Designing a minibinder against a phage tail assembly chaperone-like protein

A phenylalanine sits in a loop of the target, flanked by a valine, an arginine, a proline and a tyrosine, offering a binder both nonpolar surface and backbone groups for hydrogen bonding. The target is a phage tail assembly chaperone-like domain-containing protein from Pseudomonadota, and the sequence may be one domain of it. All structures and outcomes here are computed predictions, and none comes from an experiment.

Target sequence: MQIAKIKDNKVEAIGEHRALFPNTSFPASGPPADWMTQNSVLPVTVFRPYNGLTEKSTSVDPYIEDGAVYLHKIEALDDSQKAAAQTAKDNATAEKAREERNRRLTETDWMANSDVTMTDAWKTYRQALRDITKHSNWPNLKVPDIGGAGDNDWPVKPS

Starting binder, 82 residues: MKPPEIQAALDKLSREDLERIRAEFAKEPGGDNPELFLSNDIVPASFEALTDFLAKHGITDIPDADYLYAIHYYVDELLAQQ

Co-folded model of the target and the binder:
């Protein structure tokens, strides 16, 4: 477990707990919480959520926040960086959306290769899939949230 | 859940479980790049299987999709250390 020794509300040292305390026996699960409090030790946390369209993670000197030591600071992007992040996201989303469109088209290819006449509803559905790149939200097509609520920008299969 | 708690739970996962998490992210458009598949305040329905799997391993009360993408980054780091 990566831990930090704290002195005067500052990070004094960082390391693996056995390396920092070589004369201490620890449980297999690591240092107990009571021991960490008694010895002025905090966990080192590299996990730090941020919104990559508006923010970036920058390596910084260790600091204390909310009972943990962090090695990264979340900073706002400037307008040029936001534009670049949005462009990169749109390009990746477009690639994945084309893959999903192709998958949905392929699901219906049996209709084109069978004696069954394709209905006008299915022709309209397939044409809407072919035209999906013309959708006003392209490439950021809305999908339902968990529980099925919210907008759906993808064409809906005929009944 | 807070970042130190989530990290502690992820540190306990097997390589197989970590690879399962990475595979679930690859299903979402742009999801194979955590920096590029960035969310709003809503977790997409396409991640229901992922959130169920995380809950099975004690990772619950995920506030938004930015937490899911931070999980993806950390899982990639854990897998790279092996």

That phenylalanine is the target's Phe47, and the binder begins with its first and fourth helices against it. Each round mutates the best design so far, initially the starting binder, and is judged against it.

What does Q7F+L38I do? The binder's Gln7, in helix 1, hydrogen-bonds to the target backbone at Val44, Val46 and Phe47 and lies against Thr45 and Phe47. Its loop residue Leu38 touches target Gly52, Leu53 and Lys89. Predicted affinity is far lower, and no reliable pose emerges. Phenylalanine's side chain cannot replace those hydrogen bonds, a plausible cost, though the isoleucine may also contribute.

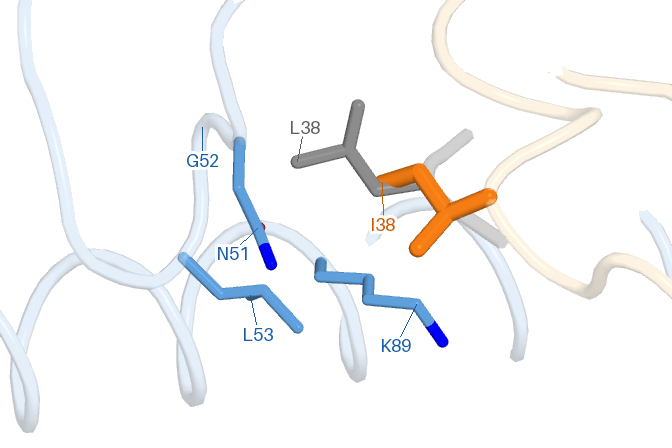
L38I near target Gly52, Leu53 and Lys89, with the old side chain gray, the new one orange and target residues blue. Only one of the repeated predictions is pictured each time, with dashes for its possible hydrogen bonds; some don't hold up in repeat predictions, and the text doesn't count them.

How does L36D+L38D fare? The binder's Leu36 rests on Ala88 and Ala92 of a target helix, while Leu38 meets target Gly52, Leu53 and Lys89. The variant is a much poorer predicted binder, with no dependable placement. Two carboxylates are probably costly to bury against these largely nonpolar contacts, even with a lysine nearby.

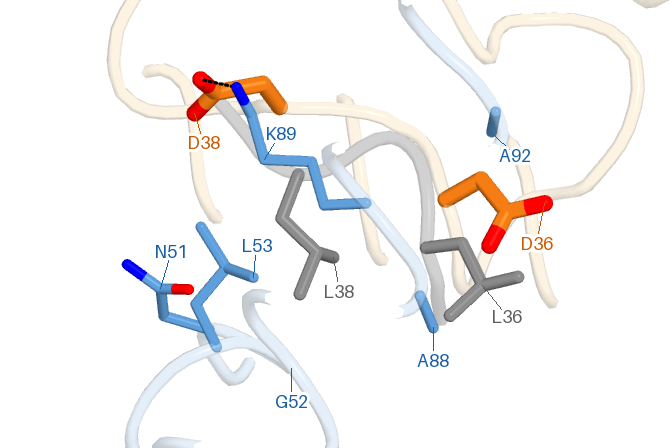
L36D and L38D with target Leu53, Ala88, Lys89 and Ala92.

What comes of L36R+Y67M? Binder Leu36 covers target Ala88 and Ala92, and Tyr67, in helix 4, lies against target Phe47 and Pro49. The pair is predicted to be very damaging, and the binding mode becomes uncertain. Arginine brings charge to a nonpolar patch and methionine gives up a flat ring, so either could be responsible.

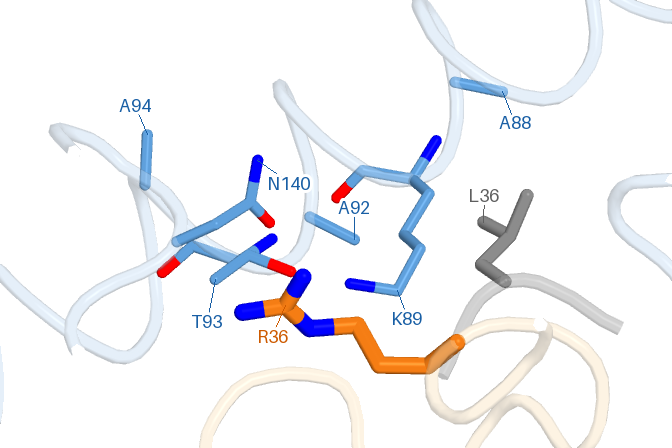
L36R, overlaid on the earlier pose, near target Ala88, Lys89 and Ala92.

What is the effect of P3I+P44F? The binder's Pro3, early in helix 1, touches target Phe47 and Pro49, while its loop residue Pro44 has no steady partner. Predicted affinity drops sharply, leaving no trustworthy pose. Proline restrains the backbone, so losing both may loosen the binder's shape as well as alter a contact.

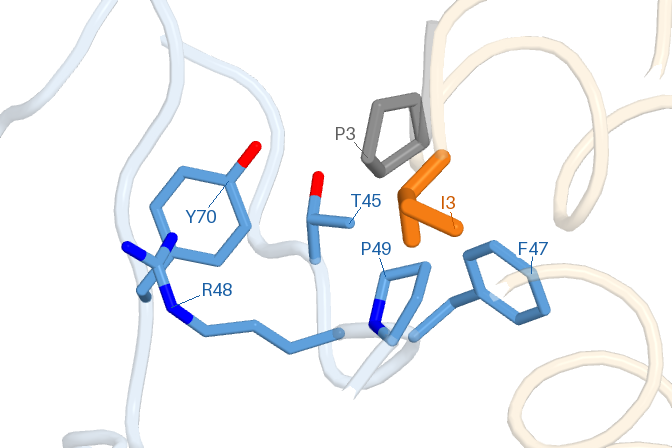
P3I, overlaid on the earlier pose, near target Thr45, Phe47 and Pro49.

Where does I71M+Y74I lead? In the binder's helix 4, Ile71 contacts target Phe47 and Tyr74 contacts target Val46. The result is a far poorer predicted binder that cannot be placed with confidence. Both replacements are hydrophobic, which suggests that shape matters here beyond greasiness alone.

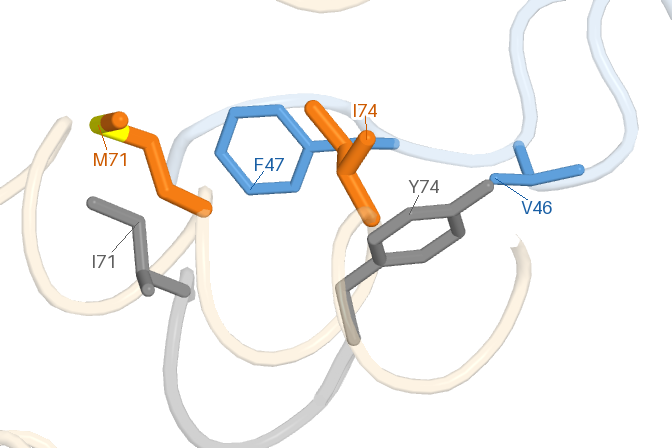
I71M and Y74I beside target Val46 and Phe47.

How does the binder respond to L38D+A70M? Its Leu38 meets target Gly52, Leu53 and Lys89, and its small Ala70, in helix 4, sits against target Phe47 and Pro49. Predicted affinity is much lower, without a convincing pose. Methionine may crowd the target loop, but aspartate at 38 was also in an earlier losing pair and could explain the result.

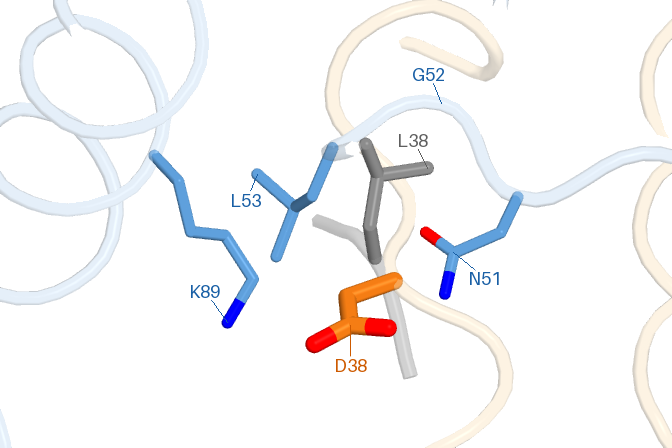
L38D among target Asn51, Gly52, Leu53 and Lys89.

What happens with P29T+L38M+A70V? The binder's loop residue Pro29 touches target Lys96, Leu38 touches target Gly52, Leu53 and Lys89, and Ala70 faces target Phe47 and Pro49. This set is predicted to be severely damaging, and the pose is unresolved. Valine, like methionine, may be too bulky at 70, although the loop mutations prevent a firm conclusion.

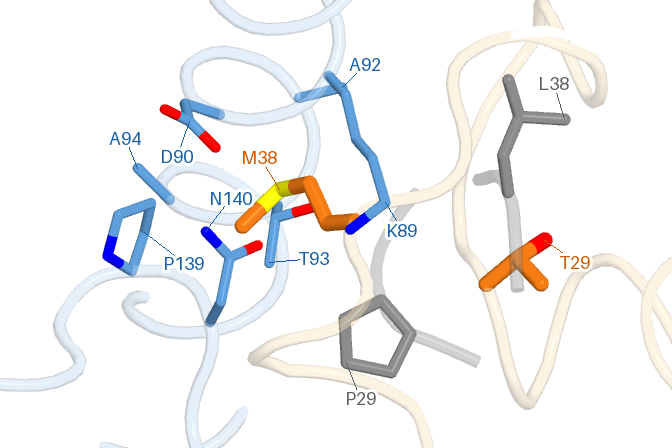
P29T and L38M, overlaid on the earlier pose, near target Lys89, Ala92 and Thr93.

What does P3Y+Y74W bring? Binder Pro3 lies on target Phe47 and Pro49, and binder Tyr74 on target Val46. The variant is a poorer predicted binder, by a smaller margin than the preceding ones, and again has no reliable pose. Larger rings may not fit where the original side chains do.

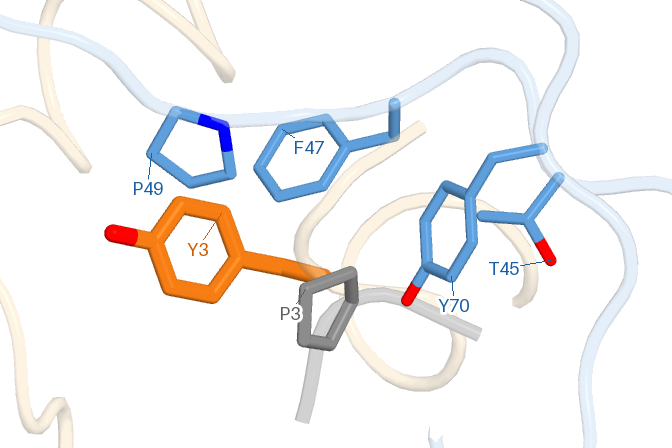
P3Y, overlaid on the earlier pose, near target Thr45, Phe47 and Pro49.

How does F37W+Y67M turn out? The binder's loop residue Phe37 makes no lasting target contact, whereas its Tyr67 presses on target Phe47 and Pro49. Predicted affinity falls steeply, and the docking is uncertain. This second loss involving Y67M hints that the ring is useful, though tryptophan could disturb the binder's loop.

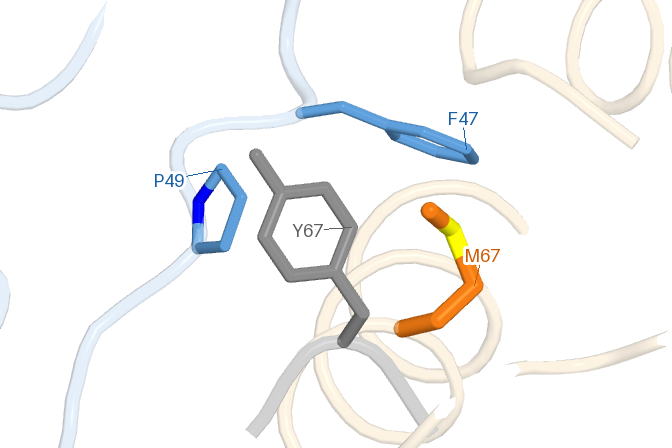
Y67M beside target Phe47 and Pro49.

What follows from D66N+Y73R? In the binder's helix 4, Asp66 lies against target Tyr50 and Asn51, and Tyr73 only grazes Tyr50. The pair is predicted to be advantageous and is carried forward. Asn66 and Arg73 keep those same contacts. Elsewhere, binder Glu48 reaches target Ile146, and binder Leu38 leaves target Gly52. A neutral amide may be easier to bury than a carboxylate, but the contacts do not clearly explain the gain.

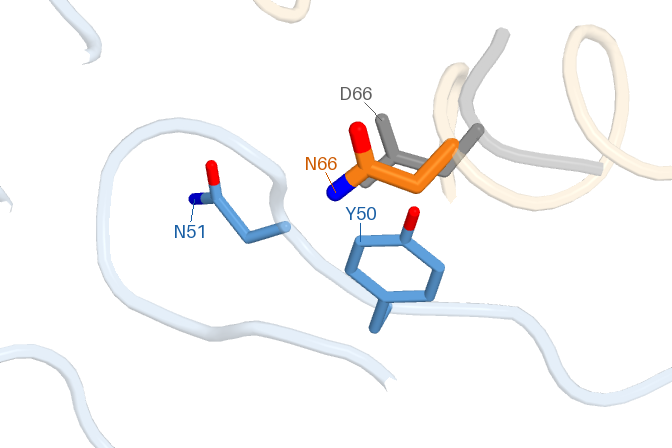
D66N beside target Tyr50 and Asn51.

What does I6W+I42M+Y67W change? The binder's Ile6, in helix 1, touches target Phe47, its loop residue Ile42 brushes target Asp145, and its Tyr67 lies on target Phe47 and Pro49. This is a much poorer predicted binder than the best design so far, with no credible pose. Two tryptophans around the same phenylalanine may overfill the space.

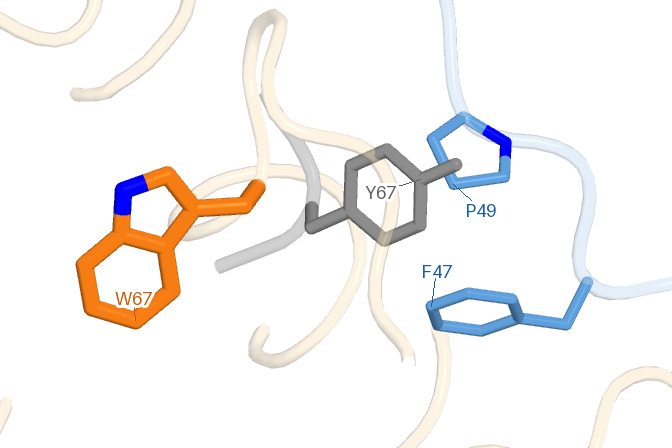
Y67W, overlaid on the earlier pose, beside target Phe47 and Pro49.

How does Q7T+P29T compare? Binder Gln7 still hydrogen-bonds to the target backbone at Val44, Val46 and Phe47, while binder Pro29 now only skims target Lys96. Predicted affinity is far lower, and the placement is unreliable. Threonine is polar but probably too short to reach that backbone, and losing the proline may add to the cost.

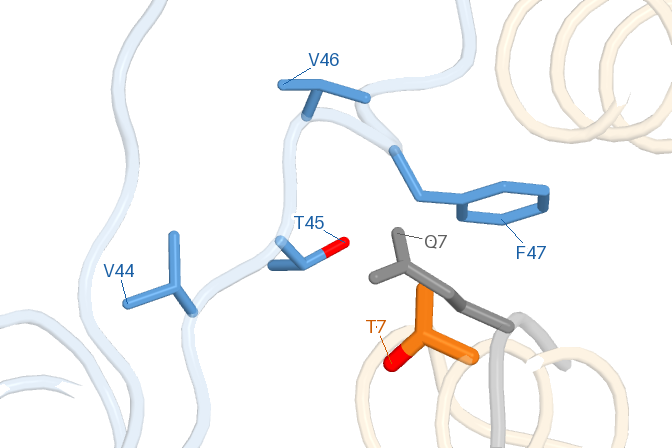
Q7T near target Val44, Thr45, Val46 and Phe47.

What results from E28Q+L38H+E77M? The binder's Glu28, in a loop, and Glu77, in helix 4, have no steady target partners, and its Leu38 now just brushes target Lys89 and Lys96. Predicted affinity is higher, and this becomes the best design so far. The pose shifts, placing His38 against target Gly52, Leu53 and Lys89, while Gln28 and Met77 make no steady contact. Binder Asp41 gains a salt bridge to target Lys89, and binder Glu48 leaves target Ile146. Histidine's flat, polar ring may suit this mixed patch in a way the other replacements do not, but removing two negative charges could matter too.

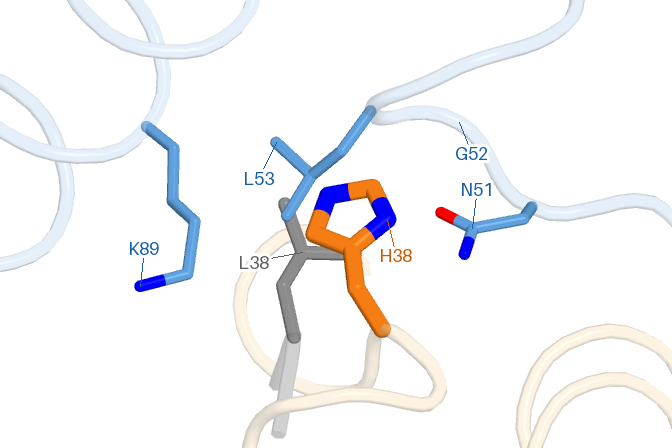
L38H with target Gly52, Leu53 and Lys89, the old binder overlaid on the new pose.

What does P4Y+Q7Y do to the interface? In the binder's helix 1, Pro4 touches target Thr45 and Ala68, and Gln7 contacts target Thr45 and Phe47 while hydrogen-bonding to the backbone at Val44, Val46 and Phe47. The variant is a better predicted binder, and both mutations are kept. In a shifted pose, Tyr4 lies on target Pro43 and Ala68, and Tyr7 covers target Thr45 and Phe47, retaining the hydrogen bond to Phe47's backbone. Binder Asp11 and Lys12 gain hydrogen bonds to the target backbone at Met1 and Ser29, respectively, and binder Pro3 meets target Thr45. Binder Pro3 and Ile6 leave target Phe47, and the salt bridge disappears. Tyrosine at 7 probably combines broad packing with a hydrogen bond that phenylalanine cannot make and threonine may not reach, though its share cannot be separated from Tyr4's.

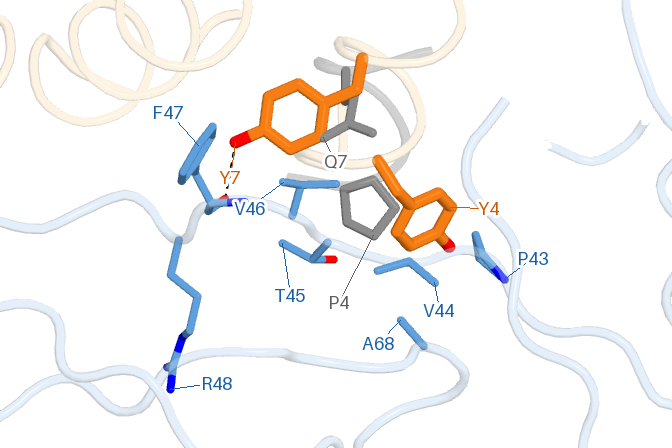
P4Y and Q7Y with target Pro43, Thr45, Phe47 and Ala68.

Where does A9V+L36N+A49Y leave the design? The binder's Ala9, in helix 1, and Ala49, in helix 3, have no steady target contact, and its Leu36 now only grazes target Ala88. The set is predicted to be tolerated, with about the same affinity, and is not carried forward. None of the new side chains holds a contact. Binder Tyr69 picks up target Tyr50, while binder Lys12 loses target Ser29. These positions probably matter little in this pose.

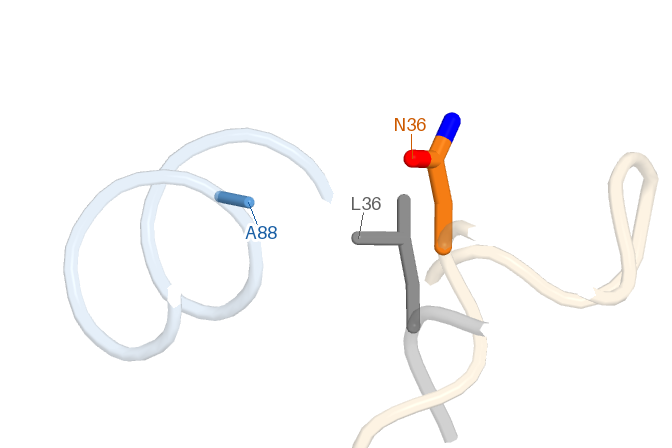
L36N near target Ala88.

What comes of Y4F+Y7L? Binder Tyr4 rests on target Pro43 and Ala68, and binder Tyr7 lies on target Thr45 and Phe47, hydrogen-bonding to the latter's backbone. Predicted affinity is much lower, and no reliable pose remains. Both hydroxyls are gone, along with the ring at 7. The loss fits a need for a long, hydrogen-bonding side chain there, although position 4 may share the responsibility.

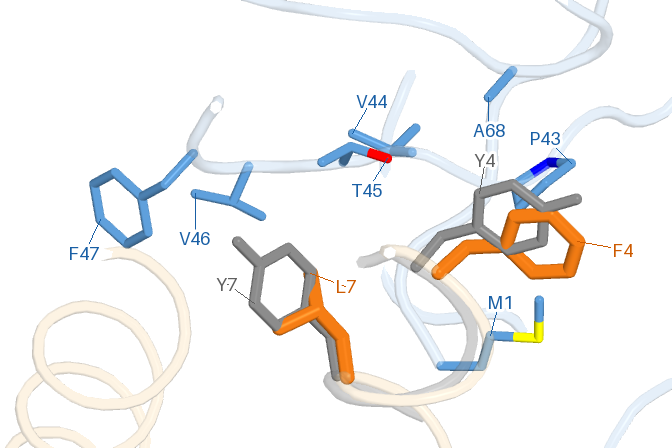
Y4F and Y7L with target Pro43, Thr45, Phe47 and Ala68.

The best design overall carries P4Y+Q7Y+E28Q+L38H+D66N+Y73R+E77M. It is a far better predicted binder than the start, with a confidently modelled interface.

Final binder: MKPYEIYAALDKLSREDLERIRAEFAKQPGGDNPELFHSNDIVPASFEALTDFLAKHGITDIPDANYLYAIHRYVDMLLAQQ

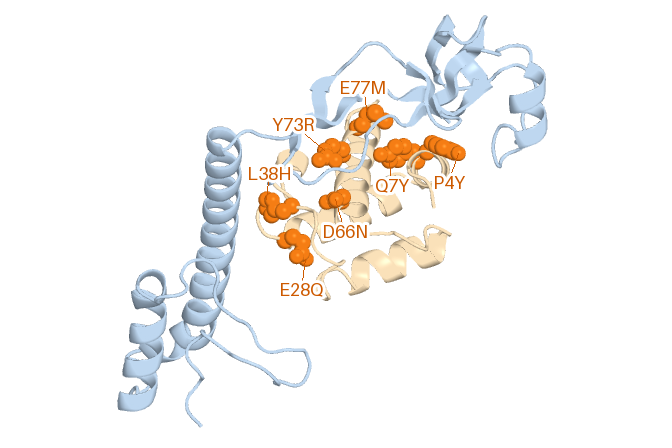
The final complex, with the target pale blue, the binder pale orange and side chains that differ from the start as orange spheres.

So what does this target want from a binder? Mutations always came in groups, so advice on single positions is an inference. The predictions favor covering the target's stretch from Pro43 to Asn51 with two helices. In binder helix 1, they favor Pro3 on target Thr45 and Pro49, tyrosine at 4 on target Pro43 and Ala68, and tyrosine at 7 to pack on target Phe47 and hydrogen-bond to its backbone. Polar Asp11 and Lys12 add further bonds to the target backbone.

In binder helix 4, they favor a neutral amide at 66 beside target Tyr50 and Asn51, with Tyr67 and a small Ala70 on target Pro49. In the final model, the binder's Arg73, Tyr74 and Met77 all lie against target Phe47, with Arg73 also reaching Tyr50 and Tyr74 reaching Val46. Binder Pro29 rests on target Thr93 and Lys96. Histidine at 38 arrives with a predicted gain but holds no steady contact in the final model.

The predictions argue against short or purely nonpolar side chains at binder position 7, extra bulk at 6 and 70, replacing Pro3, Pro29, Tyr67 or Tyr74, and charges at 36 or 38 while those positions lie against the target.